Student: Which surface of the target, a DUF3293 domain-containing protein from Acetobacteraceae, does this antibody Fv cover?

Target: MVAAAQRWRAAYAATTYRARYRGRRVAVRLGQRGPGWVGQGAFVTGWNPRSVVQGRPANHRAQARLRAVLRGQGLRLAEGFGQPDDDHPGEPMLLAFPLRPALAARIGRAFRQNAVLLVAPRRPARLLWLR

Starting design: VH: EVQLQESGPSLVKPSQTLSLTCSVTGDSITKGAWSWIRKFPGNKLEYMGYISSDGNTYYHPSLKSRISITRDTSKNQYYLQLNSVTTEDTATYYCARRRYFYWGQGTSVTVSS VL: DIVLTQSPATLSVTPGDSVSLSCRASQSVFLALHWYQQKSHESPRLLIKYIDVLESGIPSRFSGSGSGTDFTLSINSVETEDFGMYFCQQMGQYLSTFGGGTKLEIK

The two are predicted to dock like this:
């Protein structure tokens, strides 16, 4: 568990997290501050639970469920994408805001994710580990 | 600045193996993923495959039985081999970094008797 | 395989016209949709990445828009240097694919 988390930390640090919301753009890396208009938020995904590659239909169903859950909470959603530095295929993500860390953690666990990326304007973006 | 340059024969006979080299300067090929792409007569582009930063390969399914992408990190080069070529393999071949910031100039290959 | 369908196949315009080029994906490519220009005897040139992010050094008359499966490249006031081929590309899976291209030519 700890060794696996350390490996995934390096992968998260080597990724740029992008999102678009009503013509406004976000690009954030671990340690960078998010834009003020997002406030407290999180990048979350249902794609490839536990970082195990899934078929595209299963991944699309997981993302659809994630959107429904987030909308049911009254959250704003920006379509997003995590792009690794080493040119591996990126992963679809959602930037949800305003979203407090406790709720982000609950949602990430429900979708069997290893971590969620927390974003805030006054704190560096950080991982909230779920395993 | 990263630069890529294709080299190899411009004419290959049917049934032979097409072998191309991409020479990369300005960065190590171990730091990204490196693609082969071709443009057919008629301006259609086909993504043939790539070699990842850790040496794994991913090939277009239609080519999987006859394509090989390899690299030599000490020379900072990567290679395309396409076996059993036919006239339908006539194209301009490009090497490119997978994110496509950097493309080579392209090399024209004709497959003809 | 994600199929990208570009339309129209050919656009004939006069310099100064504004145009829009369409790219439709057979399934969602999320944000991983890019646009290239290719002139005769040249390598493809990246214009726009991630739907609407203009590449450094590309004139501001180029812009991108769209989401999910429907995408547009717009050229405001076409210049003579803009004639050539335009391709969309998706990178939302291990194997990338390209659209069939749109030829922008002088009327």
């Amino acid at each position: 568990m700890v060794a696996a988390a350390q490996r995934w930390r390096a992968a998260y640090a080597a990724t740029t997290y992008r999102a678009r919301y009503r013509g406004r753009r976000v690009a954030v890396r671990l340690g960078q501050r998010g834009p003020g208009w997002v406030g407290q938020g999180a990048f979350v995904t249902g794609w490839n639970p536990r970082s195990v590659v899934q078929g595209r239909p299963a991944n699309h169903r997981a993302q659809a469920r994630l959107r429904a859950v987030l909308r049911g909470q009254g959250l704003r959603l920006a379509e997003g994408f995590g792009q690794p530095d080493d040119d591996h295929p990126g992963e679809p993500m959602l930037l949800a805001f305003p979203l407090r860390p406790a709720l982000a953690a609950r949602i990430g666990r429900a979708f069997r994710q290893n971590a969620v990326l927390l974003v805030a304007p006054r704190r560096p973006a950080r991982l909230l580990w779920l395993r | 600045e990263v630069q890529l340059q294709e080299s190899g024969p411009s004419l290959v006979k049917p049934s032979q193996t097409l072998s191309l080299t991409c020479s990369v300067t300005g960065d190590s090929i171990t730091k990204g993923a490196w693609s082969w792409i071709r443009k057919f007569p008629g301006n259609k582009l086909e993504y043939m495959g790539y070699i990842s930063s850790d040496g794994n390969t991913y090939y277009h399914p239609s080519l999987k039985s006859r394509i090989s992408i390899t690299r030599d990190t000490s020379k900072n080069q990567y290679y395309l081999q396409l076996n059993s070529v036919t006239t339908e393999d006539t194209a301009t071949y490009y090497c490119a970094r997978r994110r496509y910031f950097y493309w080579g100039q392209g090399t024209s290959v004709t497959v003809s008797s | 395989d994600i199929v990208l369908t570009q339309s129209p196949a050919t656009l004939s315009v006069t310099p100064g016209d504004s145009v829009s080029l369409s790219c439709r994906a057979s399934q969602s490519v999320f944000l991983a949709l890019h646009w290239y220009q290719q002139k005769s005897h040249e390598s493809p040139r990246l214009l726009i990445k991630y739907i609407d992010v203009l590449e450094s050094g590309i004139p501001s008359r180029f812009s991108g828009s769209g989401s999910g499966t429907d995408f547009t490249l717009s050229i405001n006031s076409v210049e003579t240097e803009d004639f050539g081929m335009y391709f969309c590309q998706q990178m939302g899976q291990y194997l990338s694919t390209f659209g069939g291209g749109t030829k922008l030519e002088i009327k």

Tutor: It spans several strands, part of a helix and nearby loops. All structures and binding outcomes here come from computational prediction, not measurement. Numbering is sequential along each chain; HC and LC mark the binder's heavy and light chains, and unprefixed residues are the target's.

Student: What does HC Y50→W do? That CDR-H2 tyrosine only grazes P89.

Tutor: The design is expected to be a weaker binder than the starting baseline. No reliable pose emerges, so the cause is unclear, though tryptophan may be too bulky here.

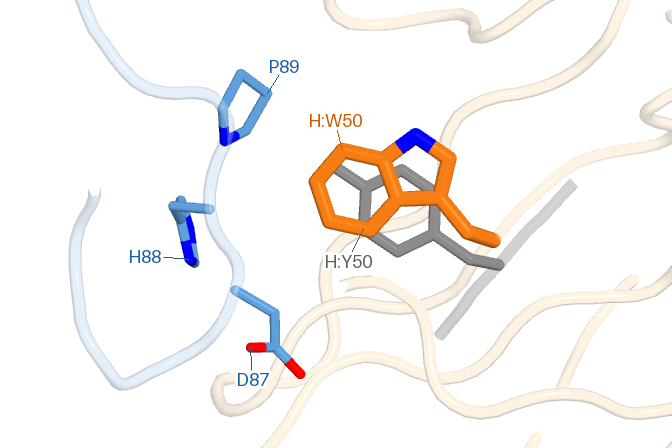
HC Y50→W near D87, H88 and P89, with the old side chain gray, the new one orange and target residues blue. Dashes in these pictures mark polar contacts in a single prediction; the description keeps to bonds found in a majority of the models.

Student: And LC D52→N? This CDR-L2 aspartate rests against R20, forms salt bridges with R20 and R25, and has a backbone hydrogen bond to R25.

Tutor: We expect a weaker binder, and its placement is uncertain. Asparagine is similar in size but neutral, which suggests the arginines need the negative charge.

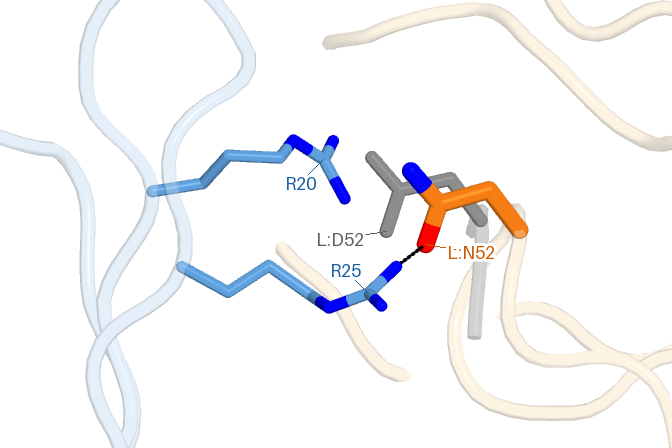
LC D52→N beside R20 and R25.

Student: LC Y50, also in CDR-L2, lies against R18 and F81 and hydrogen-bonds to Q83. What about LC Y50→I?

Tutor: It is expected to be a weaker binder, with no dependable pose. Isoleucine is shorter and branches close to the backbone, so it may cover that surface poorly.

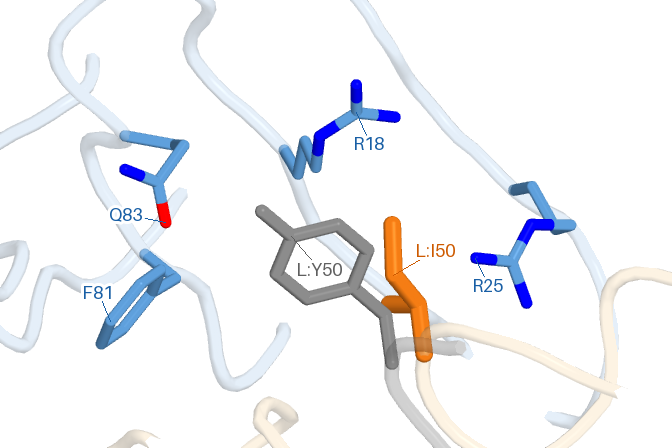
LC Y50→I among R18, R25, F81 and Q83.

Student: Suppose LC D52→W replaces the aspartate paired with R20 and R25.

Tutor: A weaker binder than the baseline is expected, again without a clear pose. Tryptophan can stack against arginine, but like asparagine it cannot form salt bridges, probably their shared shortcoming.

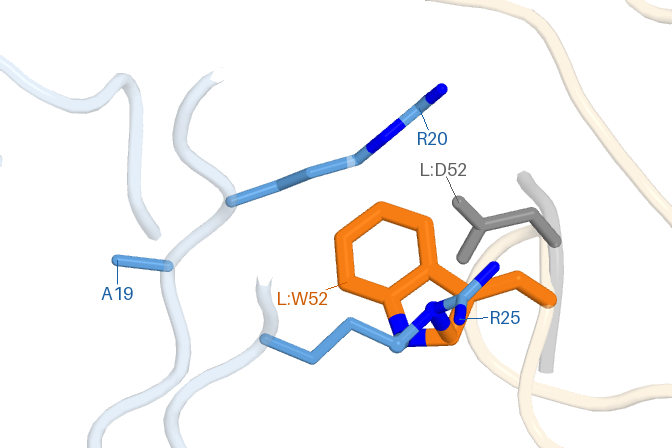
LC D52→W near A19, R20 and R25.

Student: In CDR-L1, LC F30 nestles against W47, H60 and P92. How does LC F30→Y fare?

Tutor: This design is expected to be a stronger binder and becomes the baseline. The ring keeps its contacts, and both the tyrosine and LC Q27 now hydrogen-bond to H60. The hydroxyl likely adds a polar link at little cost to packing.

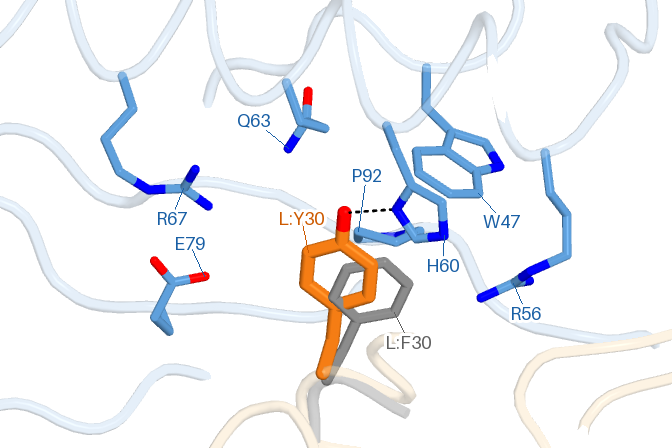
LC F30→Y with W47, H60, P92 and surrounding target residues.

Student: What happens with HC R97→N, where the CDR-H3 arginine forms a salt bridge with D87?

Tutor: It is expected to be a far weaker binder, and cannot be placed with confidence. Asparagine lacks both the length and the positive charge that seem necessary to engage D87.

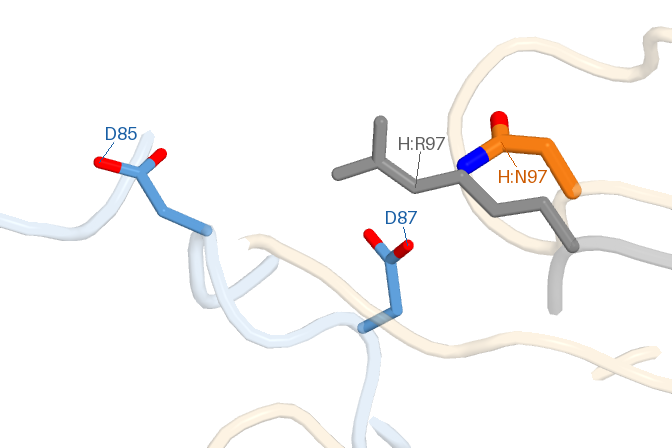
HC R97→N near D85 and D87.

Student: HC S53 in CDR-H2 just brushes D86. What of HC S53→D?

Tutor: Here we expect a far weaker binder. There is no trustworthy pose, but a carboxylate beside the acidic D85, D86 and D87 would plausibly be repelled, however light the original contact.

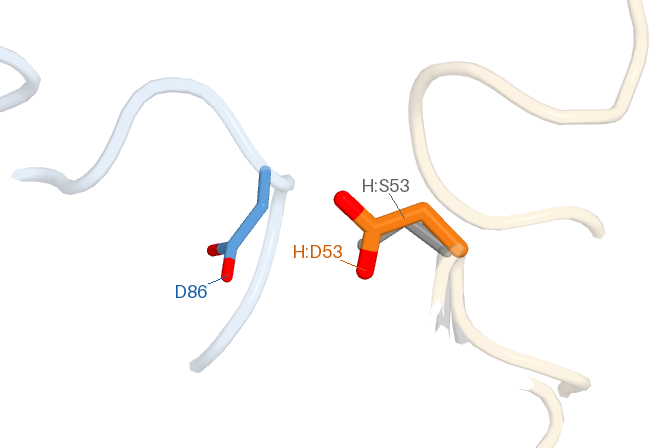
HC S53→D near D86, with the variant overlaid on the earlier design's pose.

Student: How about LC Y50→L? In the current baseline, the tyrosine contacts R18 and F81.

Tutor: It is expected to be about as strong a binder, and the baseline stays. Leucine keeps both partners and adds a backbone hydrogen bond to R25, while HC Y50 meets H88. However, LC Q27 loses its packing against R56, LC S28 its backbone bond to R56, and LC A32 its contact with F81. The ring appears dispensable; leucine, branching farther out than isoleucine, may fit better.

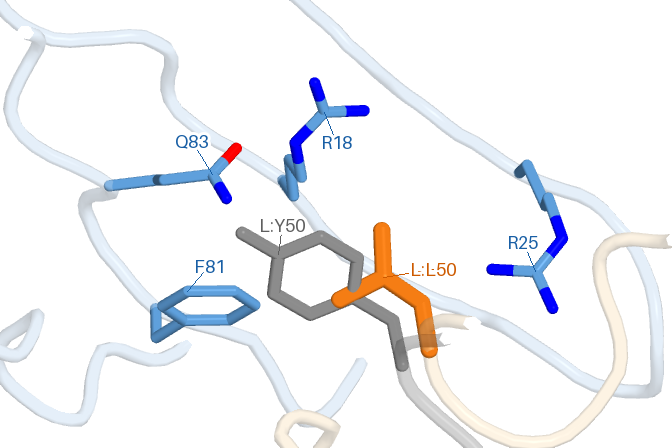
LC Y50→L among R18, R25, F81 and Q83.

Student: And LC Y50→N, at that same spot against R18 and F81?

Tutor: That one is expected to be a weaker binder. Asparagine hardly reaches F81. HC Y50 gains contact with H88, but LC A32 leaves F81 and LC G92 loses its backbone bond to R56. Together, the substitutions suggest this site needs a well-shaped hydrophobic surface.

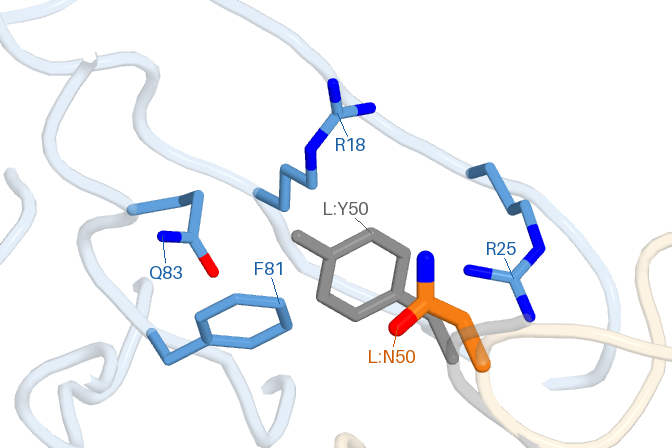
LC Y50→N with R18, R25, F81 and Q83.

Student: HC A33 in CDR-H1 touches D87 and bonds to it through the backbone. What does HC A33→Y give?

Tutor: An expected stronger binder, which we carry forward. Tyrosine retains the backbone bond, lies along D86, D87 and H88, and hydrogen-bonds to H88. It apparently fills space that alanine leaves open beside this loop.

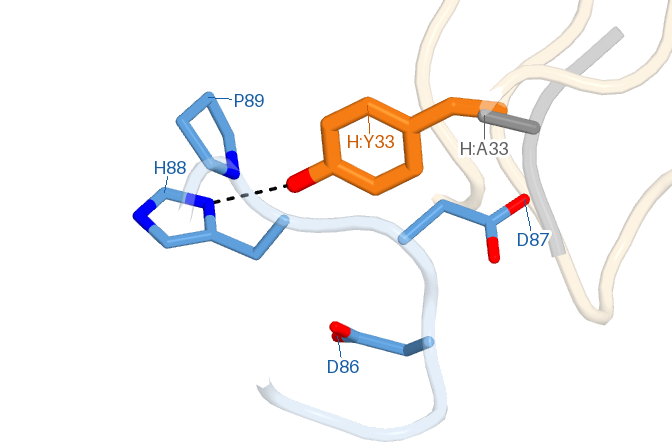
HC A33→Y beside D86, D87, H88 and P89.

Student: What about LC Y30→G? The tyrosine sits against W47, H60 and P92, hydrogen-bonding to H60.

Tutor: The design is expected to be a far weaker binder, with no credible pose. Removing the side chain presumably empties an important packing site and may loosen the loop.

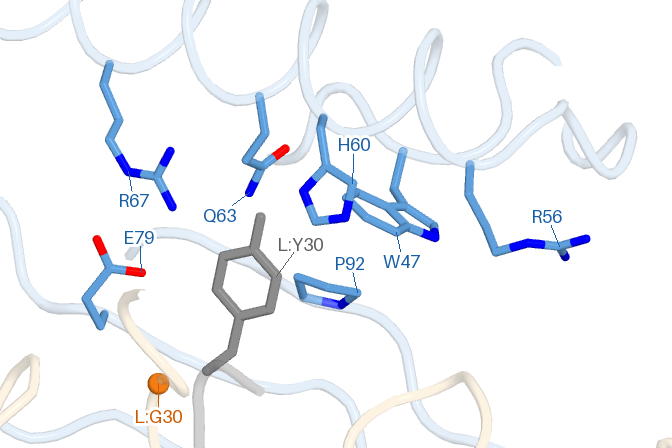
LC Y30→G with W47, H60, P92 and their neighbours.

Student: And HC R97→T, at the salt bridge to D87?

Tutor: Expect a far weaker binder, its position unresolved. Threonine, like asparagine, is short and neutral, reinforcing the inference that D87 needs a long, positive partner here.

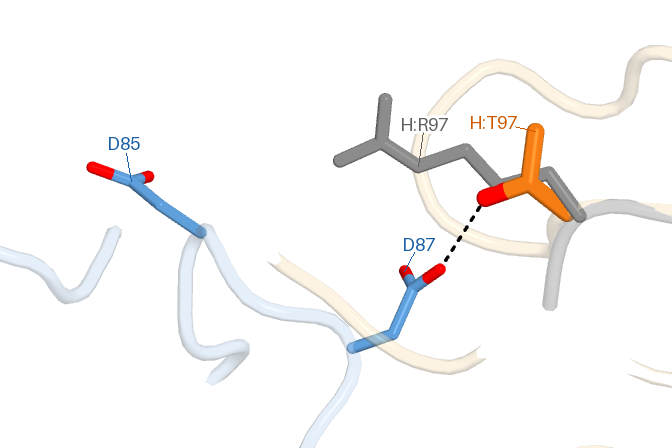
HC R97→T near D85 and D87.

Student: LC L31 in CDR-L1 stretches across R18, A19, R20, E79, G80 and F81. How does LC L31→V compare?

Tutor: It is expected to be a far weaker binder than the baseline, and no convincing pose appears. Valine is still hydrophobic, so its shorter reach or different branching probably spoils the fit against these strands.

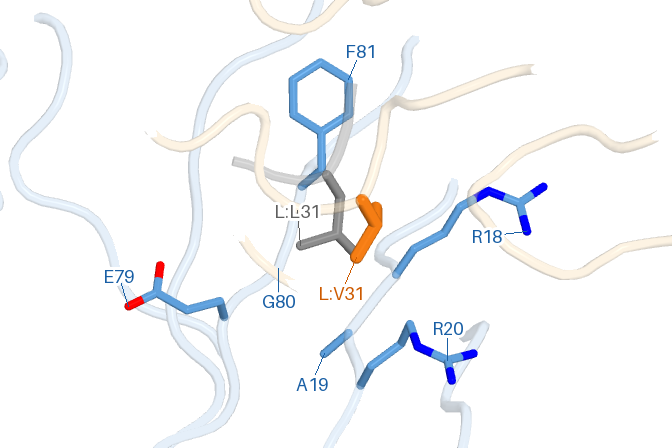
LC L31→V beside R18, A19, R20, E79, G80 and F81.

Student: LC V53 in CDR-L2 has only glancing contact with R18 and R25. What follows from LC V53→E?

Tutor: A stronger binder is expected, making this the baseline. Glutamate forms a salt bridge with R18, likely turning a marginal contact into a useful one. Unlike the acid at HC 53, this one faces positive charge.

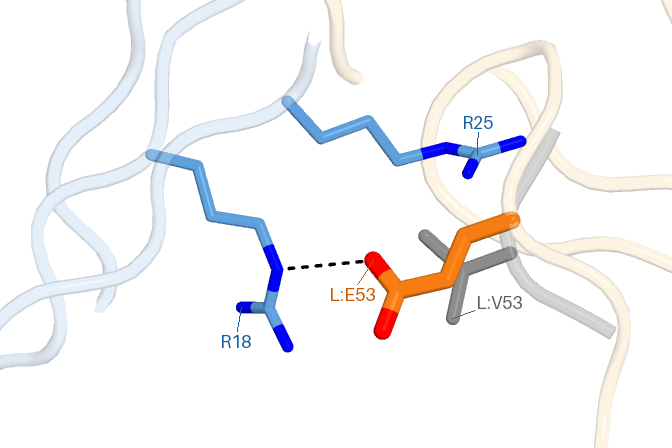
LC V53→E near R18 and R25.

Student: What if LC Y30→S replaces the tyrosine that contacts W47 and P92 and bonds to H60?

Tutor: That is expected to be a far weaker binder. Serine touches F81 instead of those partners. LC E53 gains contact with R25, but LC Q27, LC S28 and LC G92 lose hydrogen bonds to R56. A hydroxyl alone seems unable to replace the ring, which may also steady neighbouring contacts.

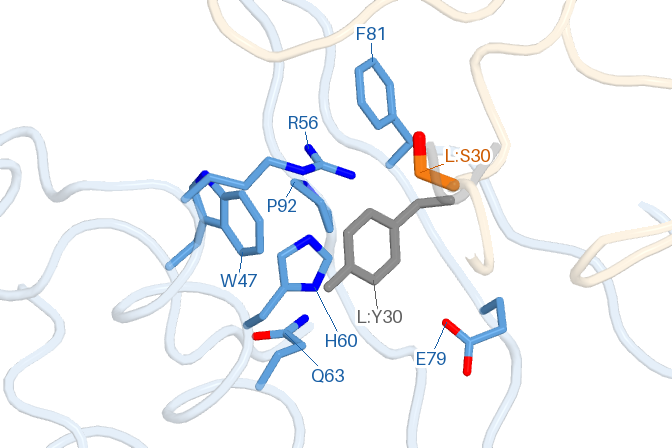
LC Y30→S with W47, R56, H60, F81, P92 and nearby target residues.

Student: In CDR-L3, LC G92 makes a backbone hydrogen bond to R56. What does LC G92→L do?

Tutor: It is expected to be a stronger binder, and the substitution is kept. Leucine settles against W47 and P92, LC I2 meets R56, and LC Q93 contacts W47 and bonds to the backbone of Q54. The backbone bonds from LC 92 and LC S28 to R56 disappear, as does LC L31's contact with A19. The added hydrophobic packing probably helps outweigh those losses.

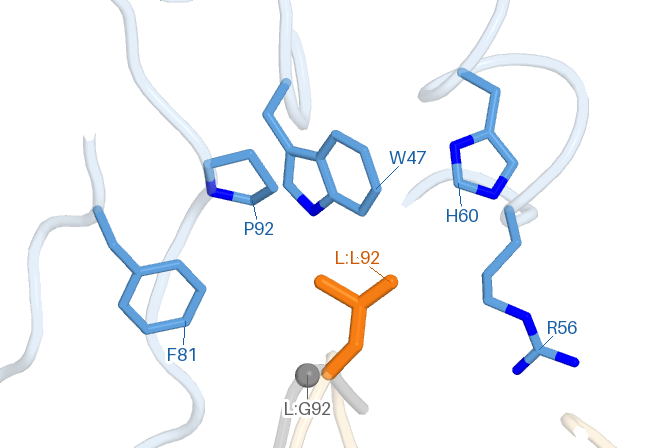
LC G92→L among W47, R56, H60, F81 and P92.

Student: Which design is best overall?

Tutor: The one combining HC A33→Y with LC F30→Y/V53→E/G92→L. It has a confidently predicted interface and is expected to be a far stronger binder than the start.

Final design: VH: EVQLQESGPSLVKPSQTLSLTCSVTGDSITKGYWSWIRKFPGNKLEYMGYISSDGNTYYHPSLKSRISITRDTSKNQYYLQLNSVTTEDTATYYCARRRYFYWGQGTSVTVSS VL: DIVLTQSPATLSVTPGDSVSLSCRASQSVYLALHWYQQKSHESPRLLIKYIDELESGIPSRFSGSGSGTDFTLSINSVETEDFGMYFCQQMLQYLSTFGGGTKLEIK

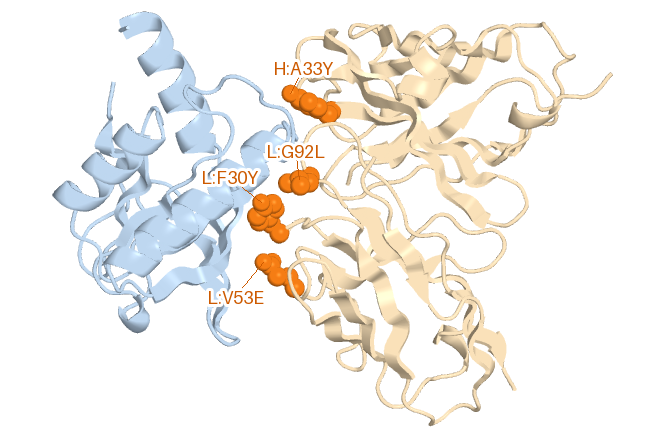
The whole final complex, with the target pale blue, the binder pale orange and side chains that differ from the start as orange spheres.

Student: So what does this target want from a binder?

Tutor: The predictions favor matching charges. The acidic loop around D87 suits arginine at HC 97, alongside tyrosine at HC 33 reaching H88. HC R98 and HC R99 also engage that loop, though neither is varied. The basic patch of R18, R20 and R25 suits aspartate at LC 52 and glutamate at LC 53.

They also favor well-fitted packing: tyrosine at LC 30 and leucine at LC 92 against W47 and P92, with the tyrosine bonding to H60, and leucine at LC 31 plus tyrosine or leucine at LC 50 against R18 and F81.

They disfavor neutral replacements at HC 97 or LC 52, an acid at HC 53, tryptophan at HC 50, tiny residues at LC 30, valine at LC 31, and isoleucine or asparagine at LC 50.